# Substitutions in a nanobody designed against a RES domain-containing protein

The target is a RES domain-containing protein from Alphaproteobacteria.

Target sequence: MTAASSGGITPPTVPPPPSPLSCNLHTLTKSTVIHRIHDKRFGAIDFNPGFGNTRFAPFRVGGKFVPTAYAATSLECAIYETLYHDIEPAALFKSVYWTDLAKLVYSTVEVARDIDVAKLFTADLLKWHMVRGQLIDTPKSCYPQTQLWSPAIHGSGPTVGGMVWTSNKYDEDRAMLLFGDRVAIGDLNPLSSVDIISDPTTLQLVTDLAARSGIDIIKP

Starting nanobody, numbered sequentially along the chain: QVKLQESGGGLVQPGGSLRLSCASSVPFTYRMDLGWYRQAPGKQRELVAGISVRGITKYADSVKGRFTISRDDAKNTVFLQMNSLTTEDTAVYYCNAQVHEGFDYSAYWGQGTQVTVSS

A model of the two together, with the target as the first chain:
Amino acid sequence: MTAASSGGITPPTVPPPPSPLSCNLHTLTKSTVIHRIHDKRFGAIDFNPGFGNTRFAPFRVGGKFVPTAYAATSLECAIYETLYHDIEPAALFKSVYWTDLAKLVYSTVEVARDIDVAKLFTADLLKWHMVRGQLIDTPKSCYPQTQLWSPAIHGSGPTVGGMVWTSNKYDEDRAMLLFGDRVAIGDLNPLSSVDIISDPTTLQLVTDLAARSGIDIIKP
Amino acid sequence: QVKLQESGGGLVQPGGSLRLSCASSVPFTYRMDLGWYRQAPGKQRELVAGISVRGITKYADSVKGRFTISRDDAKNTVFLQMNSLTTEDTAVYYCNAQVHEGFDYSAYWGQGTQVTVSS
């Protein structure tokens, strides 16, 4: 680690995935309800075909993008994984903007069959000689490296439908990524979808969590 | 992207005053929070003062009551009025803008301006 007298700390190094990668699996059991916050241009069970830049997506297998869908085990976790994801703890002011919230939908989705996902919990990372800081808790600058883990996980078994981890933004709950070539349309049942700013119950929770974290919601 | 240019630094005696200015290459928007940081030799960069789009201000304890941050969005300029200066205020002062796009944000820094407080 470089000495701190210059004001810098060496960013964490994300190791490449082992080849072959051996994963411990968790089963999302039939009837499990998962929570998504997504742009209103997309439906509750739409998979992202390769847009954006996140910790684990996009990625390719065999030259083709694997469609992906993020979800969480609670609405609170979905909120921190989307709306409040990029709030820097040391930021001078913590702000999110009403006009951005206005683009978002909260959806609940039921898992229609057992779906196996790779575990990325602390105990599972230990199997690969890793700590959370090397994969789950990295800054965005590490995403080119963390994204290499997605095809390795995808290739670890023909029925591996995604991955699950303890959220780095809301560590009371879990986040997950599902692979759209493993999770078919009939494997997910949409239950409800609401515009975040139009649904009083959802908006109240967004507002309460903003207050909890000292985040100001800015209206034009 | 956003380019910030500080001015107004220099040499001043203890008890004196300086006014720092920071001009932006782009208009300030309601998605920009502005601040001043400083770095003394051998020390880490520290917050001096910040001002939000709503005009809410924050100050480091060491400068409260002596320094005033303000923003003039019509001139795309943020100011730091520094009064009752002491040798402990000697540092390079940096302008900072935190700019939000969607749920992401970026921080932009000026090149810094030297303030030296000495007899």

All structures and effects on binding are computational predictions, not measurements.

## M32Q + I56F

With M32Q + I56F, the modelled interaction gets weaker. In CDR1, M32 only grazes target Y97, and glutamine makes no lasting contact. In CDR2, the larger F56 remains at the fringe of target F93 and D216. These marginal contacts do not explain the decline, and the starting design stays the current lead.

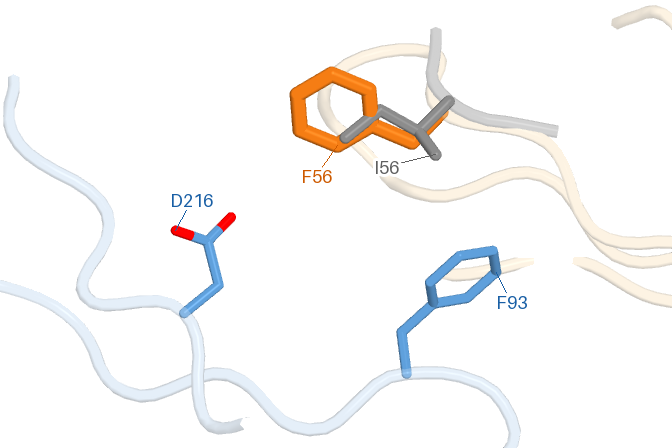
I56F beside target F93 and D216, with the old side chain in gray, the new one in orange and target residues in blue. Throughout, dashed lines are the polar contacts of just the one model drawn; only those that persist from model to model count as bonds in the text.

## S52R

S52R strengthens the modelled interaction and becomes the current lead. Serine at this CDR2 position rests against target F93. Arginine keeps that contact, reaches target I218, hydrogen-bonds to target S95 and forms a salt bridge with target D216. Binder R54 gives up its own contacts with D216 and I218 and bonds to the target backbone at K219 and P220, while binder Y30 also meets P220. Arginine probably suits the site because it is long enough to lie along an aromatic ring and still reach polar partners.

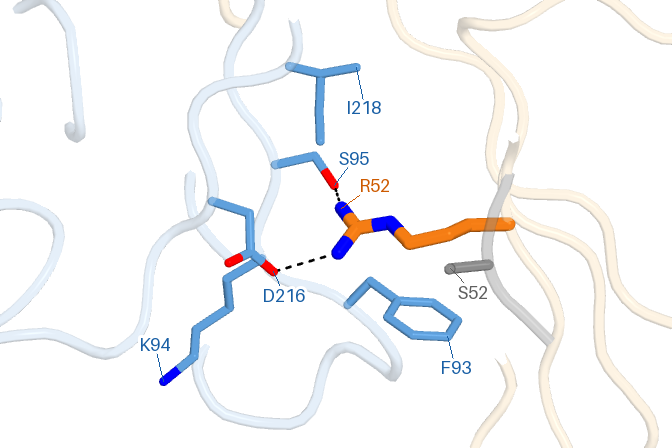
S52R with target F93, S95, D216 and I218.

## H100Q + G102I

Adding H100Q + G102I in CDR3 makes the modelled interaction stronger, and both are carried forward. Glutamine preserves histidine's packing against target Y97, while isoleucine lies against target D100, which glycine scarcely reaches. Binder F103 trades target L83, V96 and D100 for T82 and a backbone hydrogen bond to K140, and binder Y105 picks up target A91. A bulkier, less flexible residue at 102 may help seat the loop, although neither substitution is tested alone.

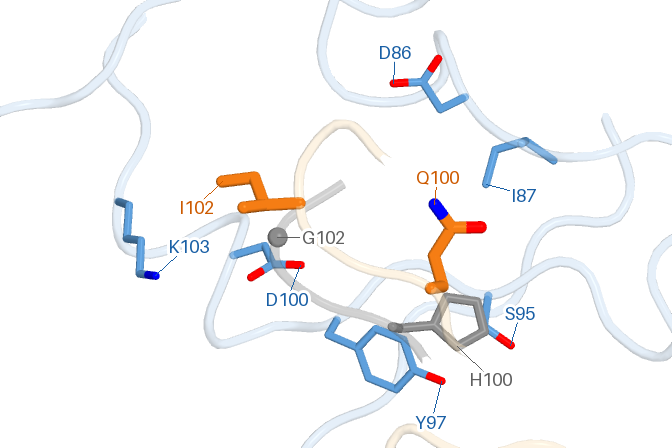
H100Q + G102I with target residues including D86, I87, Y97 and D100.

## M32F + Y105F

The variant M32F + Y105F has a stronger modelled interaction and takes over as the current lead. Binder position 32 has no stable target contact with either side chain. In CDR3, F105 sits against target E88 and A91 just as tyrosine does, so the hydroxyl appears dispensable. The contacts reveal neither the cause of the gain nor which substitution supplies it.

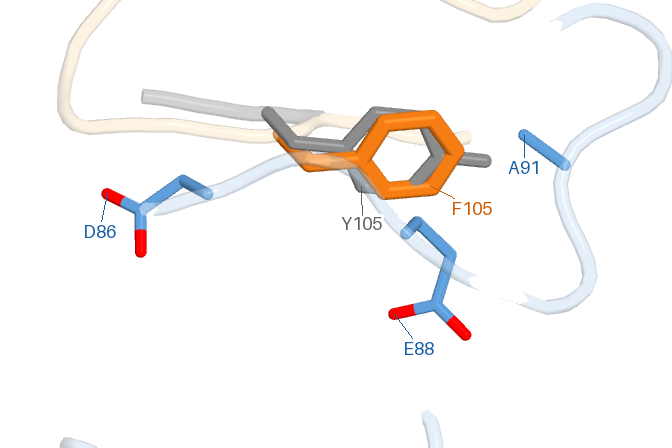
Y105F near target D86, E88 and A91.

## D33G + G50R

D33G + G50R makes the modelled interaction much weaker and is not kept. In the current lead, D33 of CDR1 lies against target L92 and F93 and hydrogen-bonds to target S95, while G50 of CDR2 borders the same hydrophobic pair. The variant cannot be placed reliably on the target. Loss of the aspartate's contacts, crowding by a large charged arginine, or both could be responsible.

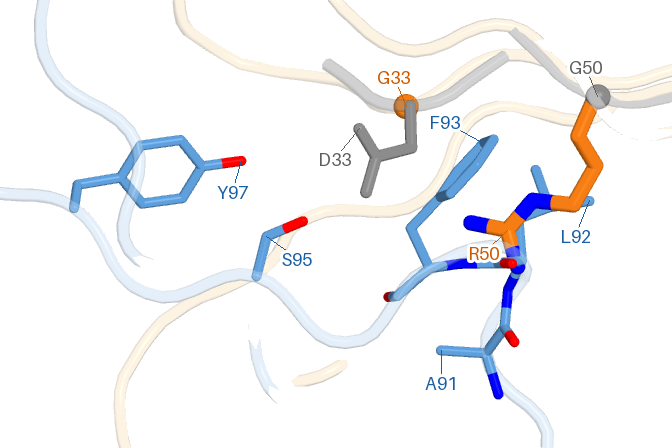
D33G + G50R overlaid on the current lead's pose, with target L92, F93 and S95.

## R52L + F103Y

With R52L + F103Y, the modelled interaction weakens sharply, so the current lead stands. The variant's binding geometry is uncertain, but leucine cannot reproduce the bonds from R52 to target S95 and D216. Tyrosine adds a hydroxyl where binder F103 fits against target T82 and H85. The earlier gain from S52R makes arginine loss a plausible cause, without clearing F103Y.

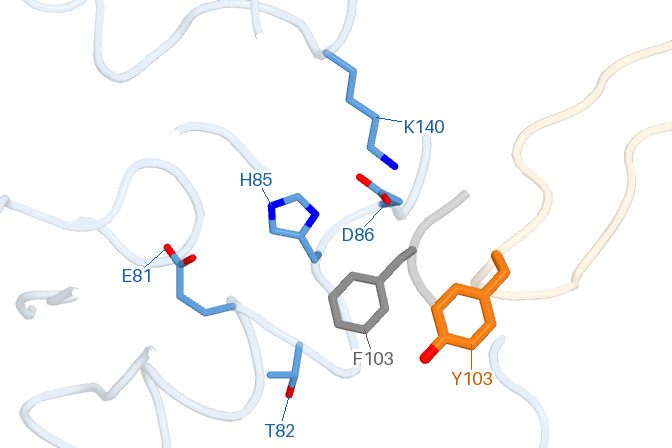
F103Y overlaid on the current lead's pose, with target T82, H85 and K140.

## V99Y

V99Y gives a weaker modelled interaction and is dropped. Neither side chain at this CDR3 position consistently touches the target. Next door, binder Q100 loses its packing against target I87, and binder E101 no longer sits near the similarly charged target D100. The bulky ring may act indirectly by shifting the loop.

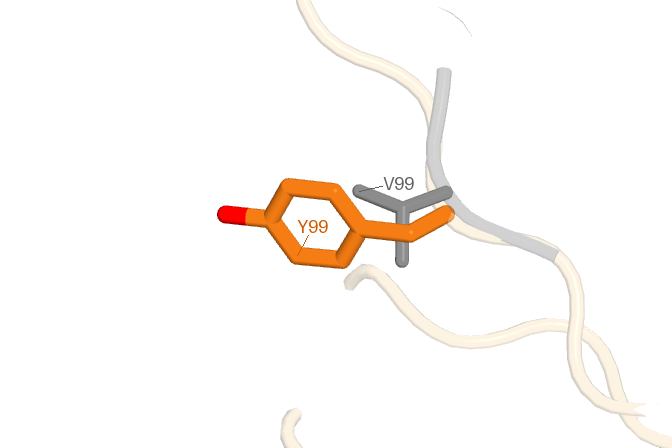
V99Y, with no target residue near enough to be drawn.

## L34E

The substitution L34E weakens the modelled interaction, and leucine is retained. Both residues at this CDR1 position only brush target L92, but in the variant, binder D33 loses its hydrogen bond to target S95. This position commonly faces a nanobody's core, where a poorly fitting or charged side chain could displace its neighbours.

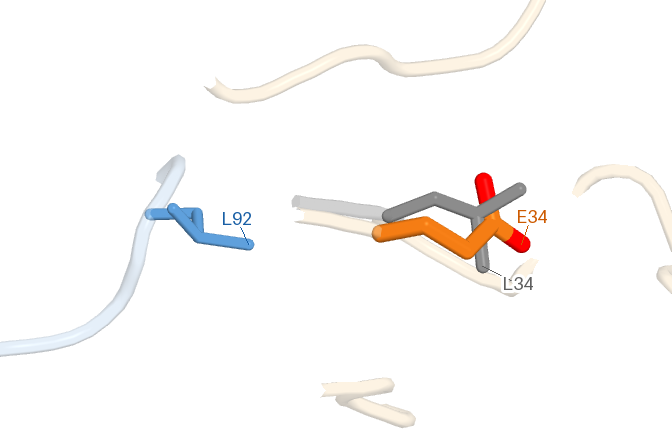
L34E beside target L92.

## R31D

After R31D, the modelled interaction is far weaker, and the current lead is unchanged. R31 in CDR1 lies against target Y97 and makes a backbone hydrogen bond to it, along with a hydrogen bond to target T99 and a salt bridge with target D100. No dependable pose emerges for the variant. Aspartate likely fails because it is shorter and presents a negative charge to an acidic partner.

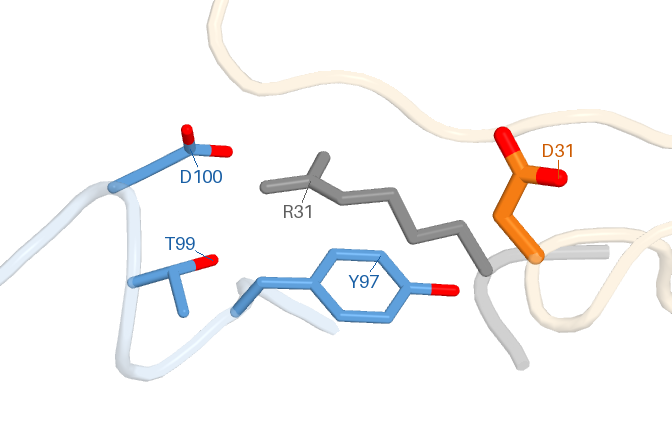
R31D with target Y97, T99 and D100.

## F103G + D104R

F103G + D104R leaves the modelled interaction about the same and is not adopted. Glycine loses the ring's packing against target T82 and H85, yet keeps the backbone hydrogen bond to target K140 and adds one to target D86. Binder position 104 retains its backbone bond to D86 despite the charge reversal. This stretch of CDR3 may depend mainly on its backbone, or the substitutions may offset each other.

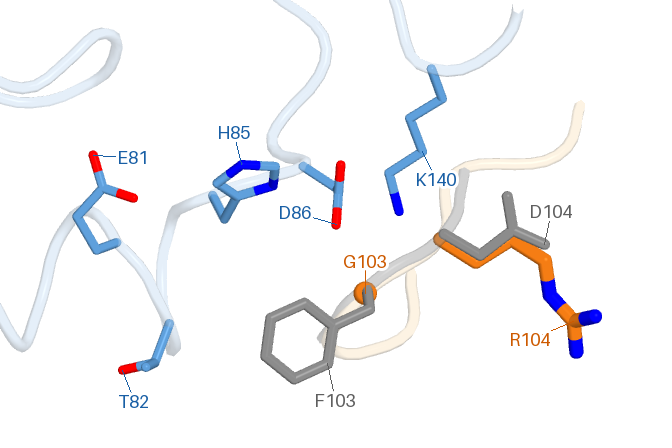
F103G + D104R with target T82, H85, D86 and K140.

## R52K + N96D

R52K + N96D greatly weakens the modelled interaction and is set aside. Lysine still contacts target F93 and S95 and also meets I218, but lacks arginine's salt bridge with target D216. Binder position 96 in CDR3 skims target L92 before and after, while binder D33 loses its hold on target L92 and S95. Positive charge alone may be insufficient at 52, though the new acid at 96 could also contribute.

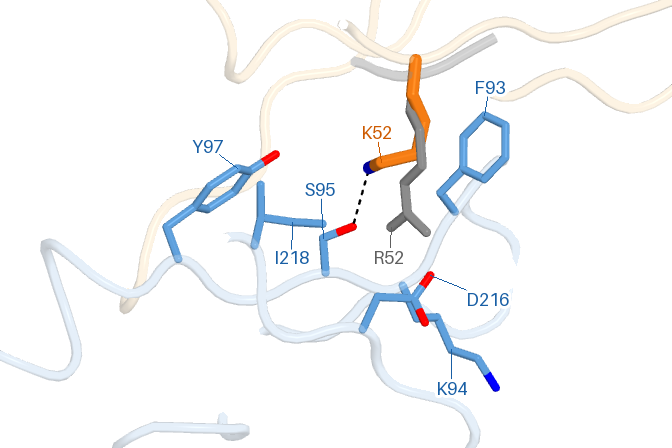
R52K with target F93, S95, D216 and I218.

## L34R + I56K

For L34R + I56K, the modelled interaction is much weaker, and neither substitution is kept. K56 rests on target F93, which isoleucine hardly reaches, and gains a salt bridge with target D216. Position 34 stays peripheral to target L92, but the bond from binder D33 to target S95 disappears, as with L34E. Disruption at 34 may outweigh the added salt bridge, although the effect of K56 alone is unknown.

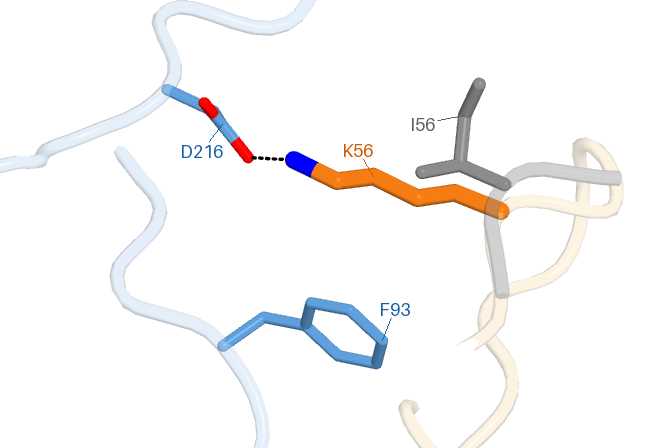
I56K beside target F93 and D216.

## F28I

With F28I, the modelled interaction is essentially unchanged, and the current lead keeps phenylalanine. Neither residue at this CDR1 position has a persistent target partner, which may explain the tolerance. Binder D33 loses its packing against target L92 at no evident cost.

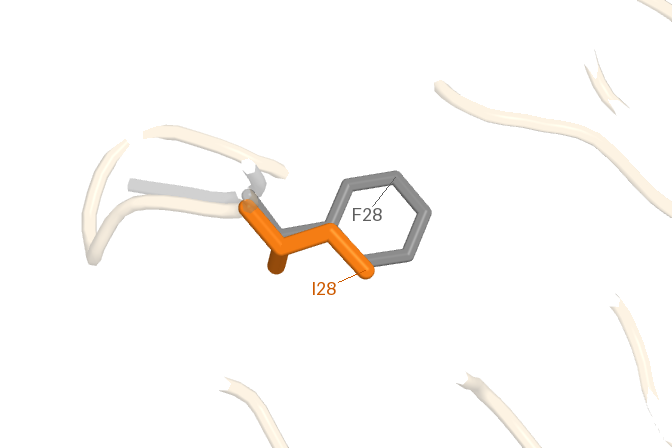
F28I, with no target residue within drawing range.

## Y30T + G35A

Y30T + G35A produces a weaker modelled interaction and is not carried forward. Y30 in CDR1 spans target Y97, I218 and P220 and hydrogen-bonds to T99, whereas threonine merely grazes Y97. Binder position 35 remains marginal to target L92, but binder D33 and Y37 both lose packing there, and D33 no longer bonds to target S95. Either the missing ring or the added methyl group could account for the decline.

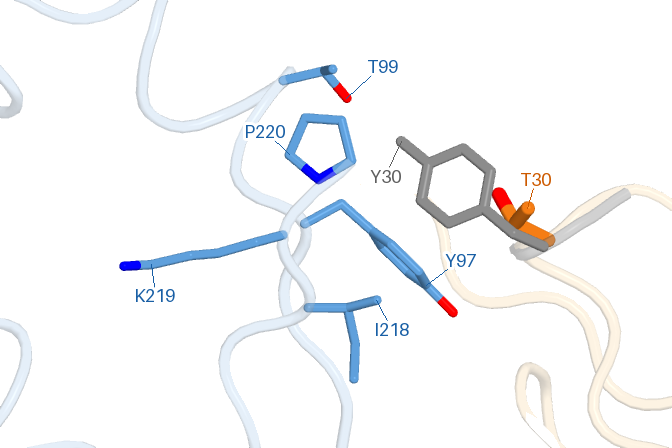
Y30T with target Y97, T99, I218 and P220.

## L34Y + G50Q

L34Y + G50Q leaves the modelled interaction far weaker, so the current lead is retained. Binder L34 and G50 have only glancing contact with target L92, as G50 does with target F93, and the variant's placement is too uncertain to assign contacts. Both substitutions add bulk, suggesting limited room at one or both sites.

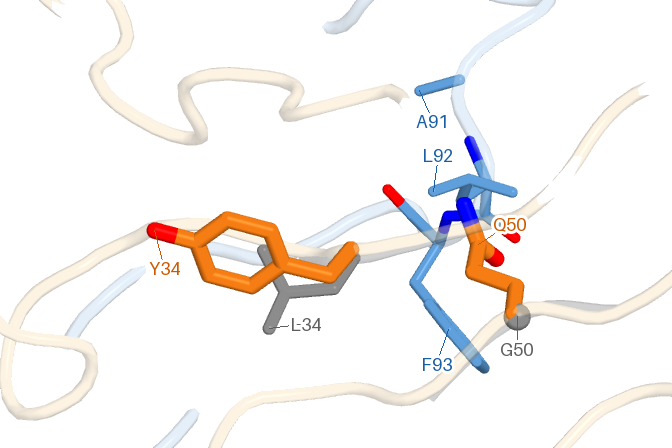
L34Y + G50Q overlaid on the current lead's pose, with target A91, L92 and F93.

## Final design and what the predictions favor

The best design carries M32F + S52R + H100Q + G102I + Y105F, and its modelled interaction is much stronger than that of the starting nanobody, with a confidently predicted interface.

Final sequence: QVKLQESGGGLVQPGGSLRLSCASSVPFTYRFDLGWYRQAPGKQRELVAGIRVRGITKYADSVKGRFTISRDDAKNTVFLQMNSLTTEDTAVYYCNAQVQEIFDFSAYWGQGTQVTVSS

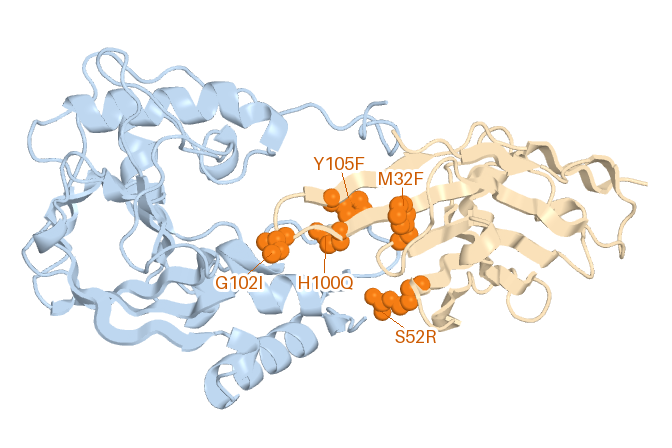
The final complex, with the target in pale blue, the binder in pale orange and side chains that differ from the start as orange spheres.

The predictions most clearly favor arginine at binder positions 31 and 52. Each combines aromatic packing, hydrogen bonding and a salt bridge: R31 with target Y97, T99 and D100, and R52 with target F93, S95 and D216. They also appear to favor a large aromatic residue at binder 30 and an aspartate at 33 that stays bonded to target S95. Binder Y37, L47, K58 and Q98 surround target L92, and binder R54 holds the target's C-terminal backbone, although these positions are not varied.

In CDR3, the favored combination places Q100 at target D86 and I87, hydrophobic I102 against target L83, D100 and L104, and aromatic F105 against target E88 and A91. Binder positions 103 and 104 supply backbone hydrogen bonds and may accept quite different side chains.

The predictions disfavor an acid at binder 31, tyrosine at 99, and charged or bulky replacements for L34. They also argue against replacing R52, even with lysine, or enlarging G50, although that evidence, like that for L34R and L34Y, comes from paired substitutions.